The target was an NAD(P)(+)--arginine ADP-ribosyltransferase from Rotaria socialis, possibly a single domain of it. The site comprised an exposed strand edge with neighboring helices and loops, engaged by a 66-residue minibinder.

Target sequence: MEFFMRRDELKQRAYTGIAYRGITLSINELDIYKRAVRNESKGVLNFKSFSSASRDPMIALRFATKYPPKENEKIVLFIFEIYAATPTVFSIENISYFPHEREVLILPGSLFIIDSVEENLSMNITTVHLTHWEVPVPFLTKIHQTFRCGKRRFLS

Starting binder: MSADRKYTAAEVARIAIEEGLVDLSNSNIRFSGDDRPRVVVEYLNPDTTILHVPESVIERARRLAR

Predicted complex (target, then binder):
Amino acid sequence: MEFFMRRDELKQRAYTGIAYRGITLSINELDIYKRAVRNESKGVLNFKSFSSASRDPMIALRFATKYPPKENEKIVLFIFEIYAATPTVFSIENISYFPHEREVLILPGSLFIIDSVEENLSMNITTVHLTHWEVPVPFLTKIHQTFRCGKRRFLS
Amino acid sequence: MSADRKYTAAEVARIAIEEGLVDLSNSNIRFSGDDRPRVVVEYLNPDTTILHVPESVIERARRLAR
């Protein structure tokens, strides 16, 4: 009989705290983040793939600098603030083959408010501060359902 | 899980998919018609978009979550 990690056991590894991810962005991509911070509206980052992060910023930066950036690229450190345990962000440090990487796995569909973009010219690193936004599962459905379900509640 | 079993990040990702923990409804957010003209979607790359959400929409979501 094959043994699998169960959903409940993975959910118990839900992570709160700070996690870091080092990446490279083109100058054009980074400009989009900068504009998102300056807008009247809140910029909300929407990832559609898994993101691997670390609780250790130096580990995150090491991955970002493994290869030198291209001429039109900048080293960027994402700083994720996760304030509530959700079934979308997990610490896998204790079950990983590489526990020293202190890995935090961020599932697709996670949303993050872009709080700031700060350039460190002396280190040539740009930091992007992100706060996890847990949209209630029925947020769009709740807003949509509130208009429709409000009709039902008003009628009943 | 098993005290002796270790996993790669790819294995954990696959388990998360198999266990139904991946919810792409947030990444395909559909605001109501009342809010749609005010929410702008900006395409960054194949894996990432930025939603420009008015503060009033965020505040409404917070009130509905209470």

All structures were computed, and every effect on binding came from a calculated assessment of the interface rather than from experiment.

The binder's first helix lay against target Phe50 and Leu107, and its second strand paired with the target backbone between Lys42 and Lys48. Each round mutated the incumbent, the best binder so far, beginning with the starting design.

## Round 1: L21E and V53D

With L21E and V53D, predicted affinity fell sharply. Binder Leu21 had nestled among target Arg7, Leu10, Lys11 and Phe90, while binder Val53 had touched target Val44 and bonded to the Lys42 backbone. The variant could not be placed reliably. Burying carboxylates at these nonpolar contacts was probably costly, although the mutations were not separated.

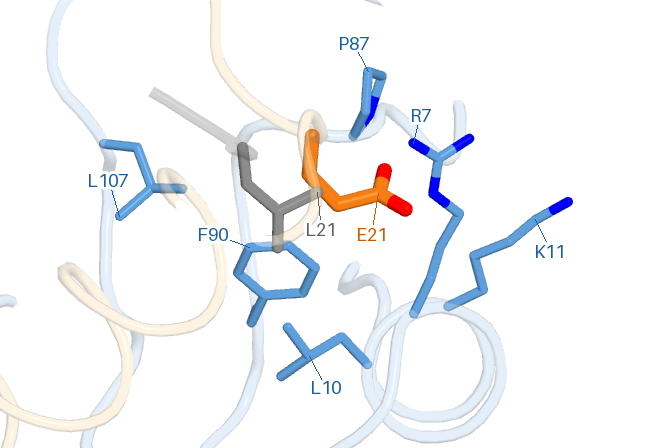
L21E, with the old side chain in gray, the new in orange, and target residues including Arg7, Leu10, Lys11 and Phe90 in blue. Each close-up shows one of several predicted models, with close polar atoms joined by dashes; the text goes by what most predictions agree on, which may be fewer bonds.

## Round 2: E11P, I29M and E42R

The combination E11P, I29M and E42R ranked far lower. Binder Ile29 had rested on target Leu111 and Leu140, and binder Glu42 had formed a salt bridge with target Arg35. No dependable complex emerged. Charge repulsion, a longer side chain at 29 or a proline disrupting the first helix could each have contributed.

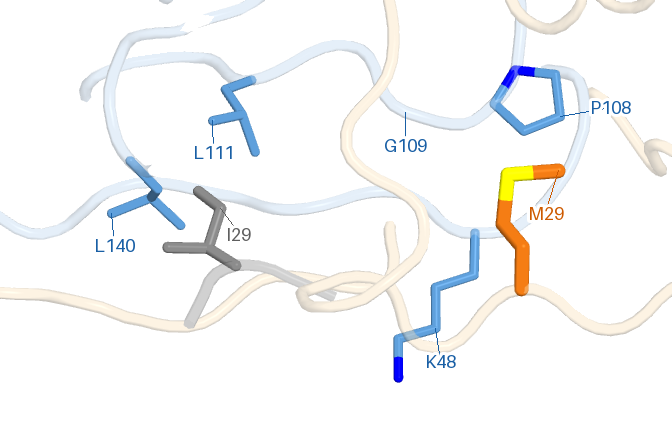
I29M, overlaid on the earlier pose, near target Leu111 and Leu140.

## Round 3: Y7L, A16Y and R60Y

Computed binding went down with Y7L, A16Y and R60Y. Binder Tyr7 had contacted target Met5 and Ile95, binder Ala16 had sat against target Phe50 and Leu107, and binder Arg60 had lacked a steady partner. The new arrangement was uncertain, but a lost ring at 7 or crowding at 16 was a plausible cause.

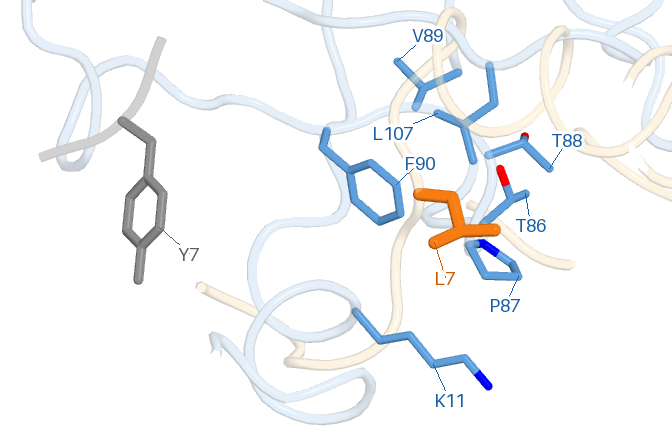
Y7L, overlaid on the earlier pose, near target Lys11, Pro87 and Phe90.

## Round 4: F31L and L64V

F31L and L64V left predicted affinity essentially unchanged. Binder Leu31 kept the phenylalanine's contact with target Phe139, and binder Val64 newly reached Pro136 and Phe139. These additions may have been offset by the binder losing contacts with target Phe50 and Pro108.

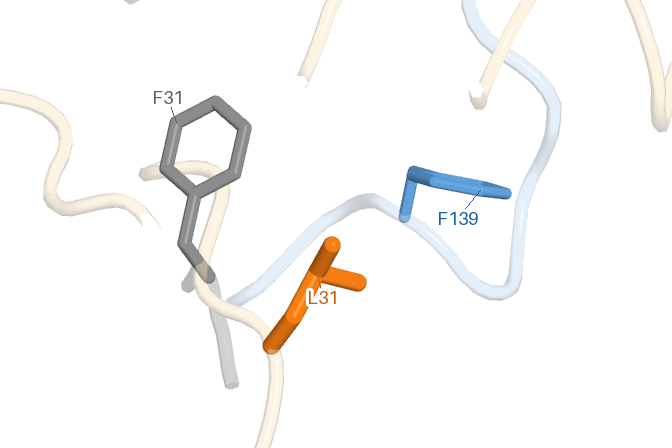
F31L beside target Phe139, with the old binder overlaid on the new pose.

## Round 5: F31V, E42M and V53F

The variant carrying F31V, E42M and V53F ranked about level with the incumbent. In a shifted pose, binder Val31 lost target Phe139, and binder Met42 traded the Arg35 salt bridge for contact with target Phe50. Binder Phe53 kept its backbone pairing and added target Trp133, Phe147 and Phe154, suggesting room for a larger hydrophobe.

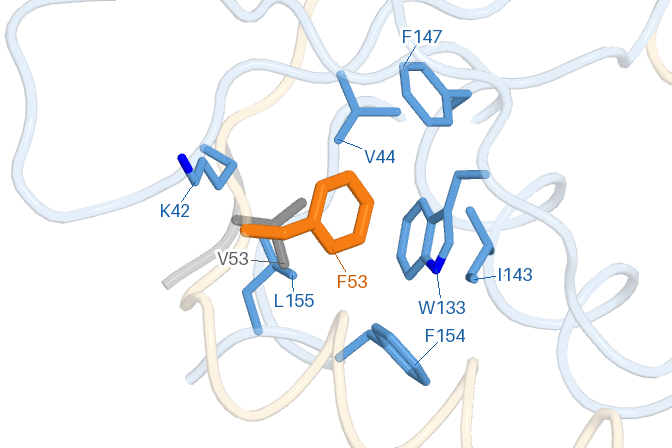
V53F among target Val44, Trp133, Phe147 and Phe154.

## Round 6: Y7V, I50F and A61W

Together, Y7V, I50F and A61W were predicted to diminish binding severely. Binder Ile50 had fitted against target Gly43, Leu45 and Ile114, and binder Ala61 against Phe139. The model found no convincing placement. Large rings may have overfilled these spaces, and the aromatic at 7 was also gone.

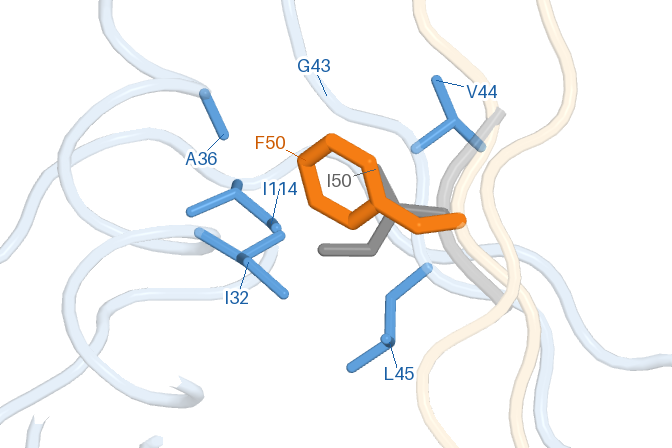
I50F near target Gly43, Leu45 and Ile114.

## Round 7: P54T and A65E

Predicted affinity dropped steeply with P54T and A65E. Binder Pro54 and Ala65 had only grazed target Ser41 and Pro136, respectively, and the variant's position was unresolved. Such marginal contacts did not explain the loss.

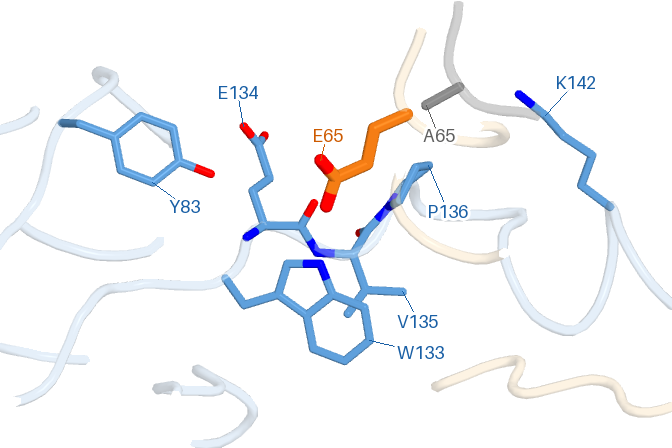
A65E, overlaid on the earlier pose, near target Trp133, Val135 and Pro136.

## Round 8: Y7M, A13V and E42F

Y7M, A13V and E42F were expected to hurt binding greatly. No reliable geometry was obtained. The set removed the binder's ring beside target Ile95, enlarged an alanine facing target Phe50 and eliminated the charge paired with Arg35, so no single cause could be assigned.

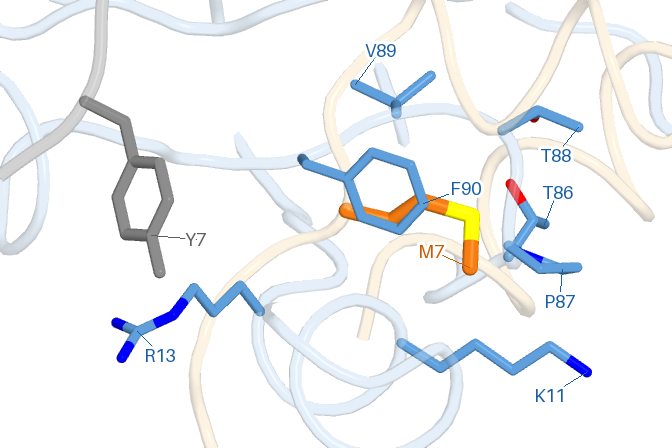
Y7M, overlaid on the earlier pose, near target Lys11, Arg13 and Phe90.

## Round 9: L44Y and T49L

Computed binding held steady with L44Y and T49L. Binder Leu44 had lain on target Glu29, Ile32 and Tyr33, whereas the tyrosine merely brushed Lys48. Binder Leu49 lost threonine's side-chain hydrogen bond to target Asn46 but retained the backbone pairing. A new salt bridge between binder Asp23 and target Lys142 may have compensated.

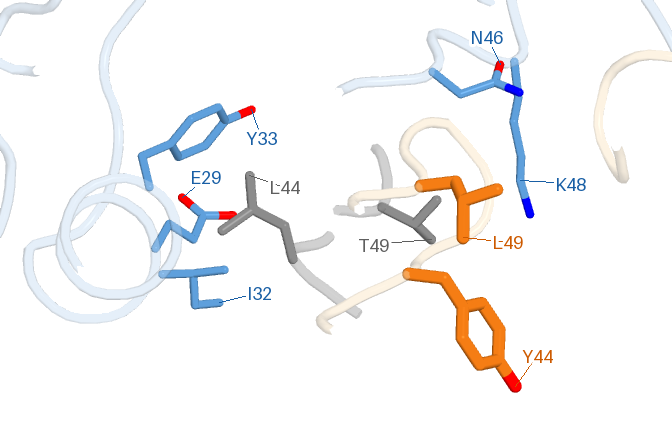
T49L and L44Y with target Glu29, Ile32, Tyr33, Asn46 and Lys48.

## Round 10: E42G, D47A and I58T

E42G, D47A and I58T had little effect on rank. The pose moved, and binder Gly42 gave up target Arg35 for a backbone hydrogen bond to Arg21. Binder Ala47 still paired with the target Lys48 backbone, while binder Thr58 exchanged Trp133 for Ile113. As in round 5, the Arg35 salt bridge appeared dispensable.

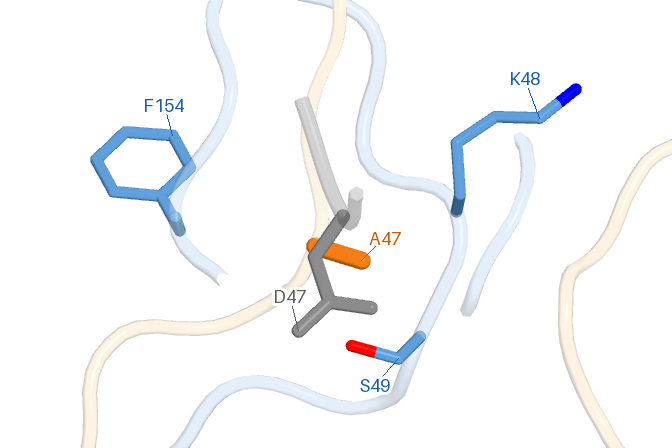
D47A beside target Lys48 and Ser49.

## Round 11: T48F and I50V

With T48F and I50V, the design ranked lower. Binder Phe48 touched target Leu45 and Phe47, as threonine had. Binder Val50 kept target Ile114 and gained Ile32, but lost Gly43 and Leu45. The shorter side chain may have loosened the packing along the paired strands.

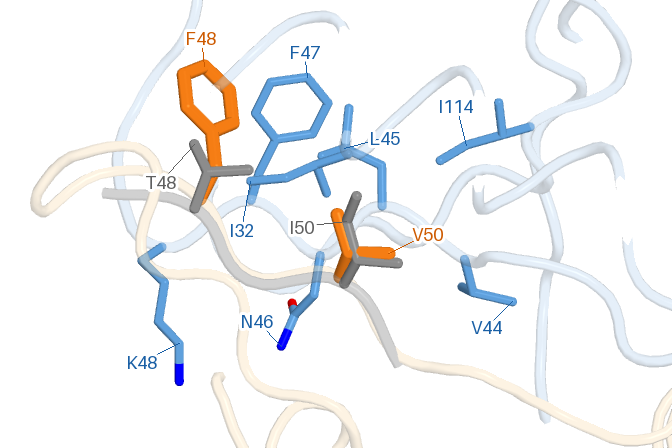
I50V and T48F with target Ile32, Leu45, Phe47 and Ile114.

## Round 12: S27V, N45D and H52Y

Predicted affinity fell after S27V, N45D and H52Y. Binder position 27 lost its backbone hydrogen bond to target Asn46. Binder Asp45 lost asparagine's bond to target Glu29, plausibly through repulsion between like charges. Binder Tyr52 extended beyond target Ala36 to Asn39 and Gly43, without a net benefit.

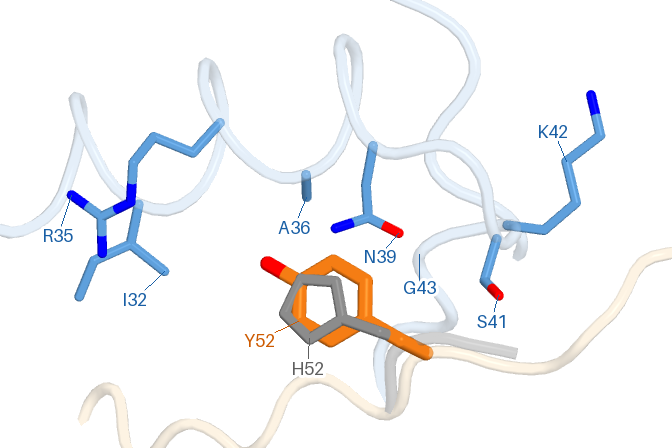
H52Y near target Ala36, Asn39 and Gly43.

## Round 13: Y7F, I17T and I58Y

Y7F, I17T and I58Y were predicted to be roughly neutral. Binder Phe7 lost target Met5 but preserved the backbone bonds to Ile95 and Tyr97. Binder Thr17 lost target Phe50, and binder Tyr58 added Ile113. Only this aromatic replacement at 7 accompanied a well-defined complex, suggesting that the ring mattered more than its hydroxyl.

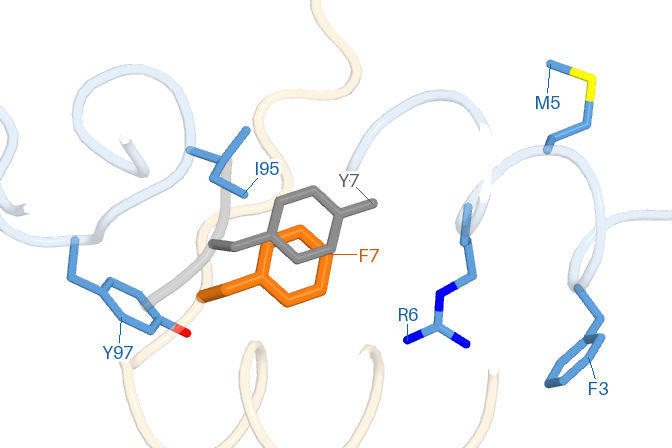
Y7F beside target Met5, Ile95 and Tyr97.

## Round 14: L44V and R60M

L44V and R60M barely moved computed binding. Binder Val44 retained target Glu29 and Ile32 but lost Tyr33, which binder Ile50 now touched, perhaps covering the deficit. Binder Met60 only skimmed target Phe139.

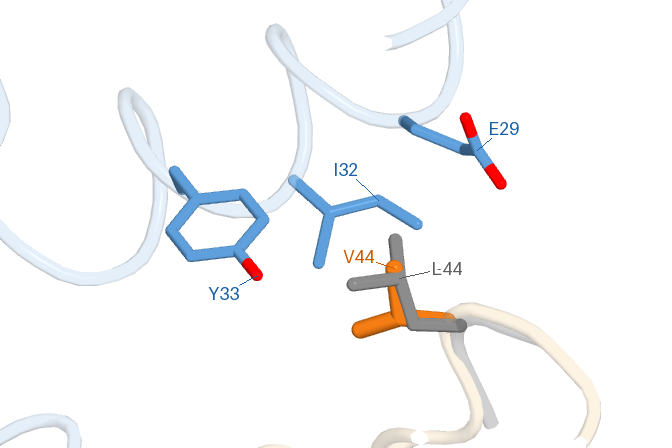
L44V against target Glu29, Ile32 and Tyr33.

## Round 15: R14Q, I29V and L64A

With R14Q, I29V and L64A, predicted affinity rose sharply. Binder Val29 kept target Leu111 and Leu140 and added Asn46. Binder Ala64 met target Phe139, which the leucine had not steadily touched, while position 14 remained without a partner. Binder Ser32 gained hydrogen bonds to the backbone of target Pro138 and Phe139, and binder Asn28 bonded to Lys48.

The smaller side chains may have let these surfaces settle closer, though no mutation was isolated. This variant became the incumbent.

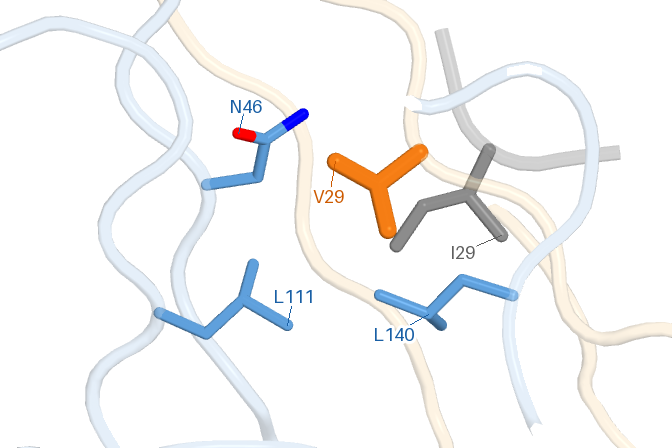
I29V with target Asn46, Leu111 and Leu140.

## Round 16: T48V and H52Y

Adding T48V and H52Y to the new incumbent sent computed binding far down. Binder Val48 kept target Phe47 but lost Leu45, and binder Tyr52 again reached Asn39 and Gly43. Binder Val29 lost target Asn46 and Leu111, and the bond from binder Asn28 to Lys48 disappeared. The changes on the strand may thus have disturbed the recently gained loop contacts.

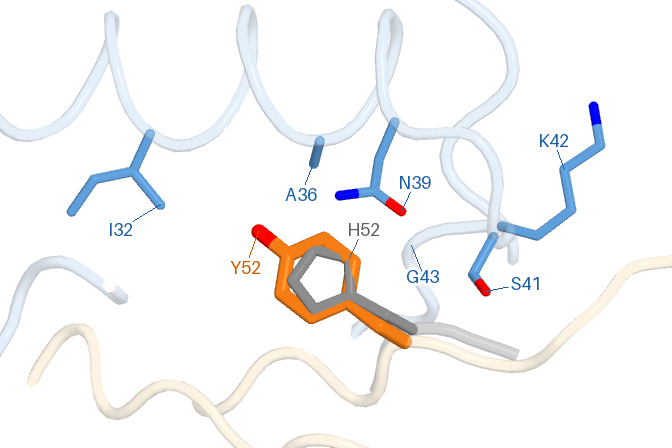
H52Y among target Ile32, Ala36, Asn39 and Gly43.

## Round 17: R36A and T49S

R36A and T49S were predicted to boost binding. Binder position 36 had no steady partner before or after. Binder Ser49 kept its backbone pairing with target Asn46, but its side chain bonded to Lys48 instead of Asn46. Binder Val29 gained a backbone hydrogen bond to target Asn46, while binder Asn28 and Asn45 lost their bonds to Lys48 and Glu29. The rearranged polar network was a plausible cause, although R36A could have acted indirectly. Both mutations were carried forward.

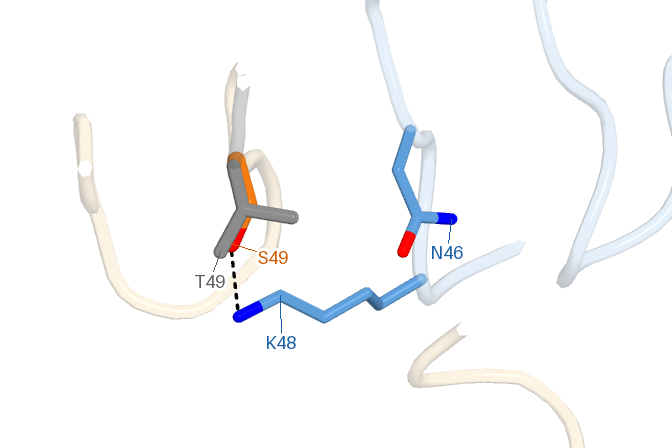
T49S beside target Asn46 and Lys48.

## Final design

The round 17 variant was the best overall. It carried R14Q, I29V, R36A, T49S and L64A, had a confidently modelled interface and ranked far higher than the start.

Final binder: MSADRKYTAAEVAQIAIEEGLVDLSNSNVRFSGDDAPRVVVEYLNPDTSILHVPESVIERARRAAR

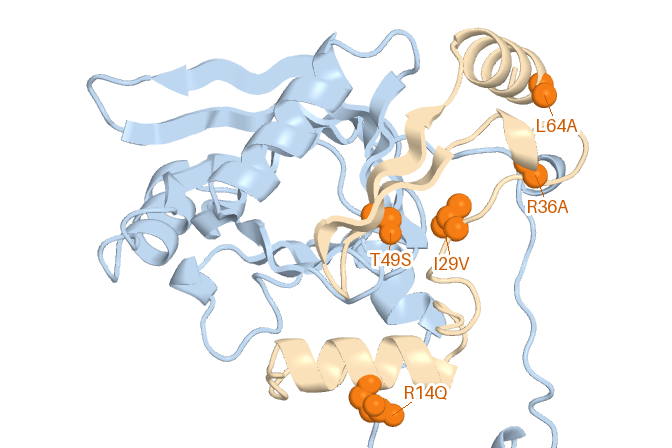
The final complex, with the target in pale blue, the binder in pale orange and side chains differing from the start as orange spheres.

## What the predictions favored

The predictions favored backbone pairing of binder positions 47, 49, 51 and 53 with target Lys48, Asn46, Val44 and Lys42. Around it, they favored a small hydroxyl at binder position 49, isoleucine at 50 against target Leu45 and Ile114, and a hydrophobe at 53. Near target Leu111, Phe139 and Leu140, the best combination was compact: binder Val29, Ala61 and Ala64, with Ser32 bonding to the target backbone. Toward the binder's N-terminus, the models favored an aromatic at 7 against target Ile95, alanines at 13 and 16, and leucine at 21 against target Leu10 and Phe90. Binder positions 31, 42, 44 and 58 tolerated some variation.

Changes to avoid, by the same predictions, were acids at binder positions 21, 45 and 53, nonaromatic residues at 7, large rings at 16, 50 and 61, and the P54T and A65E pair. Both replacements of binder Thr48, and both appearances of H52Y, also accompanied lower ranks. Because mutations were always combined, each of these preferences remained an inference.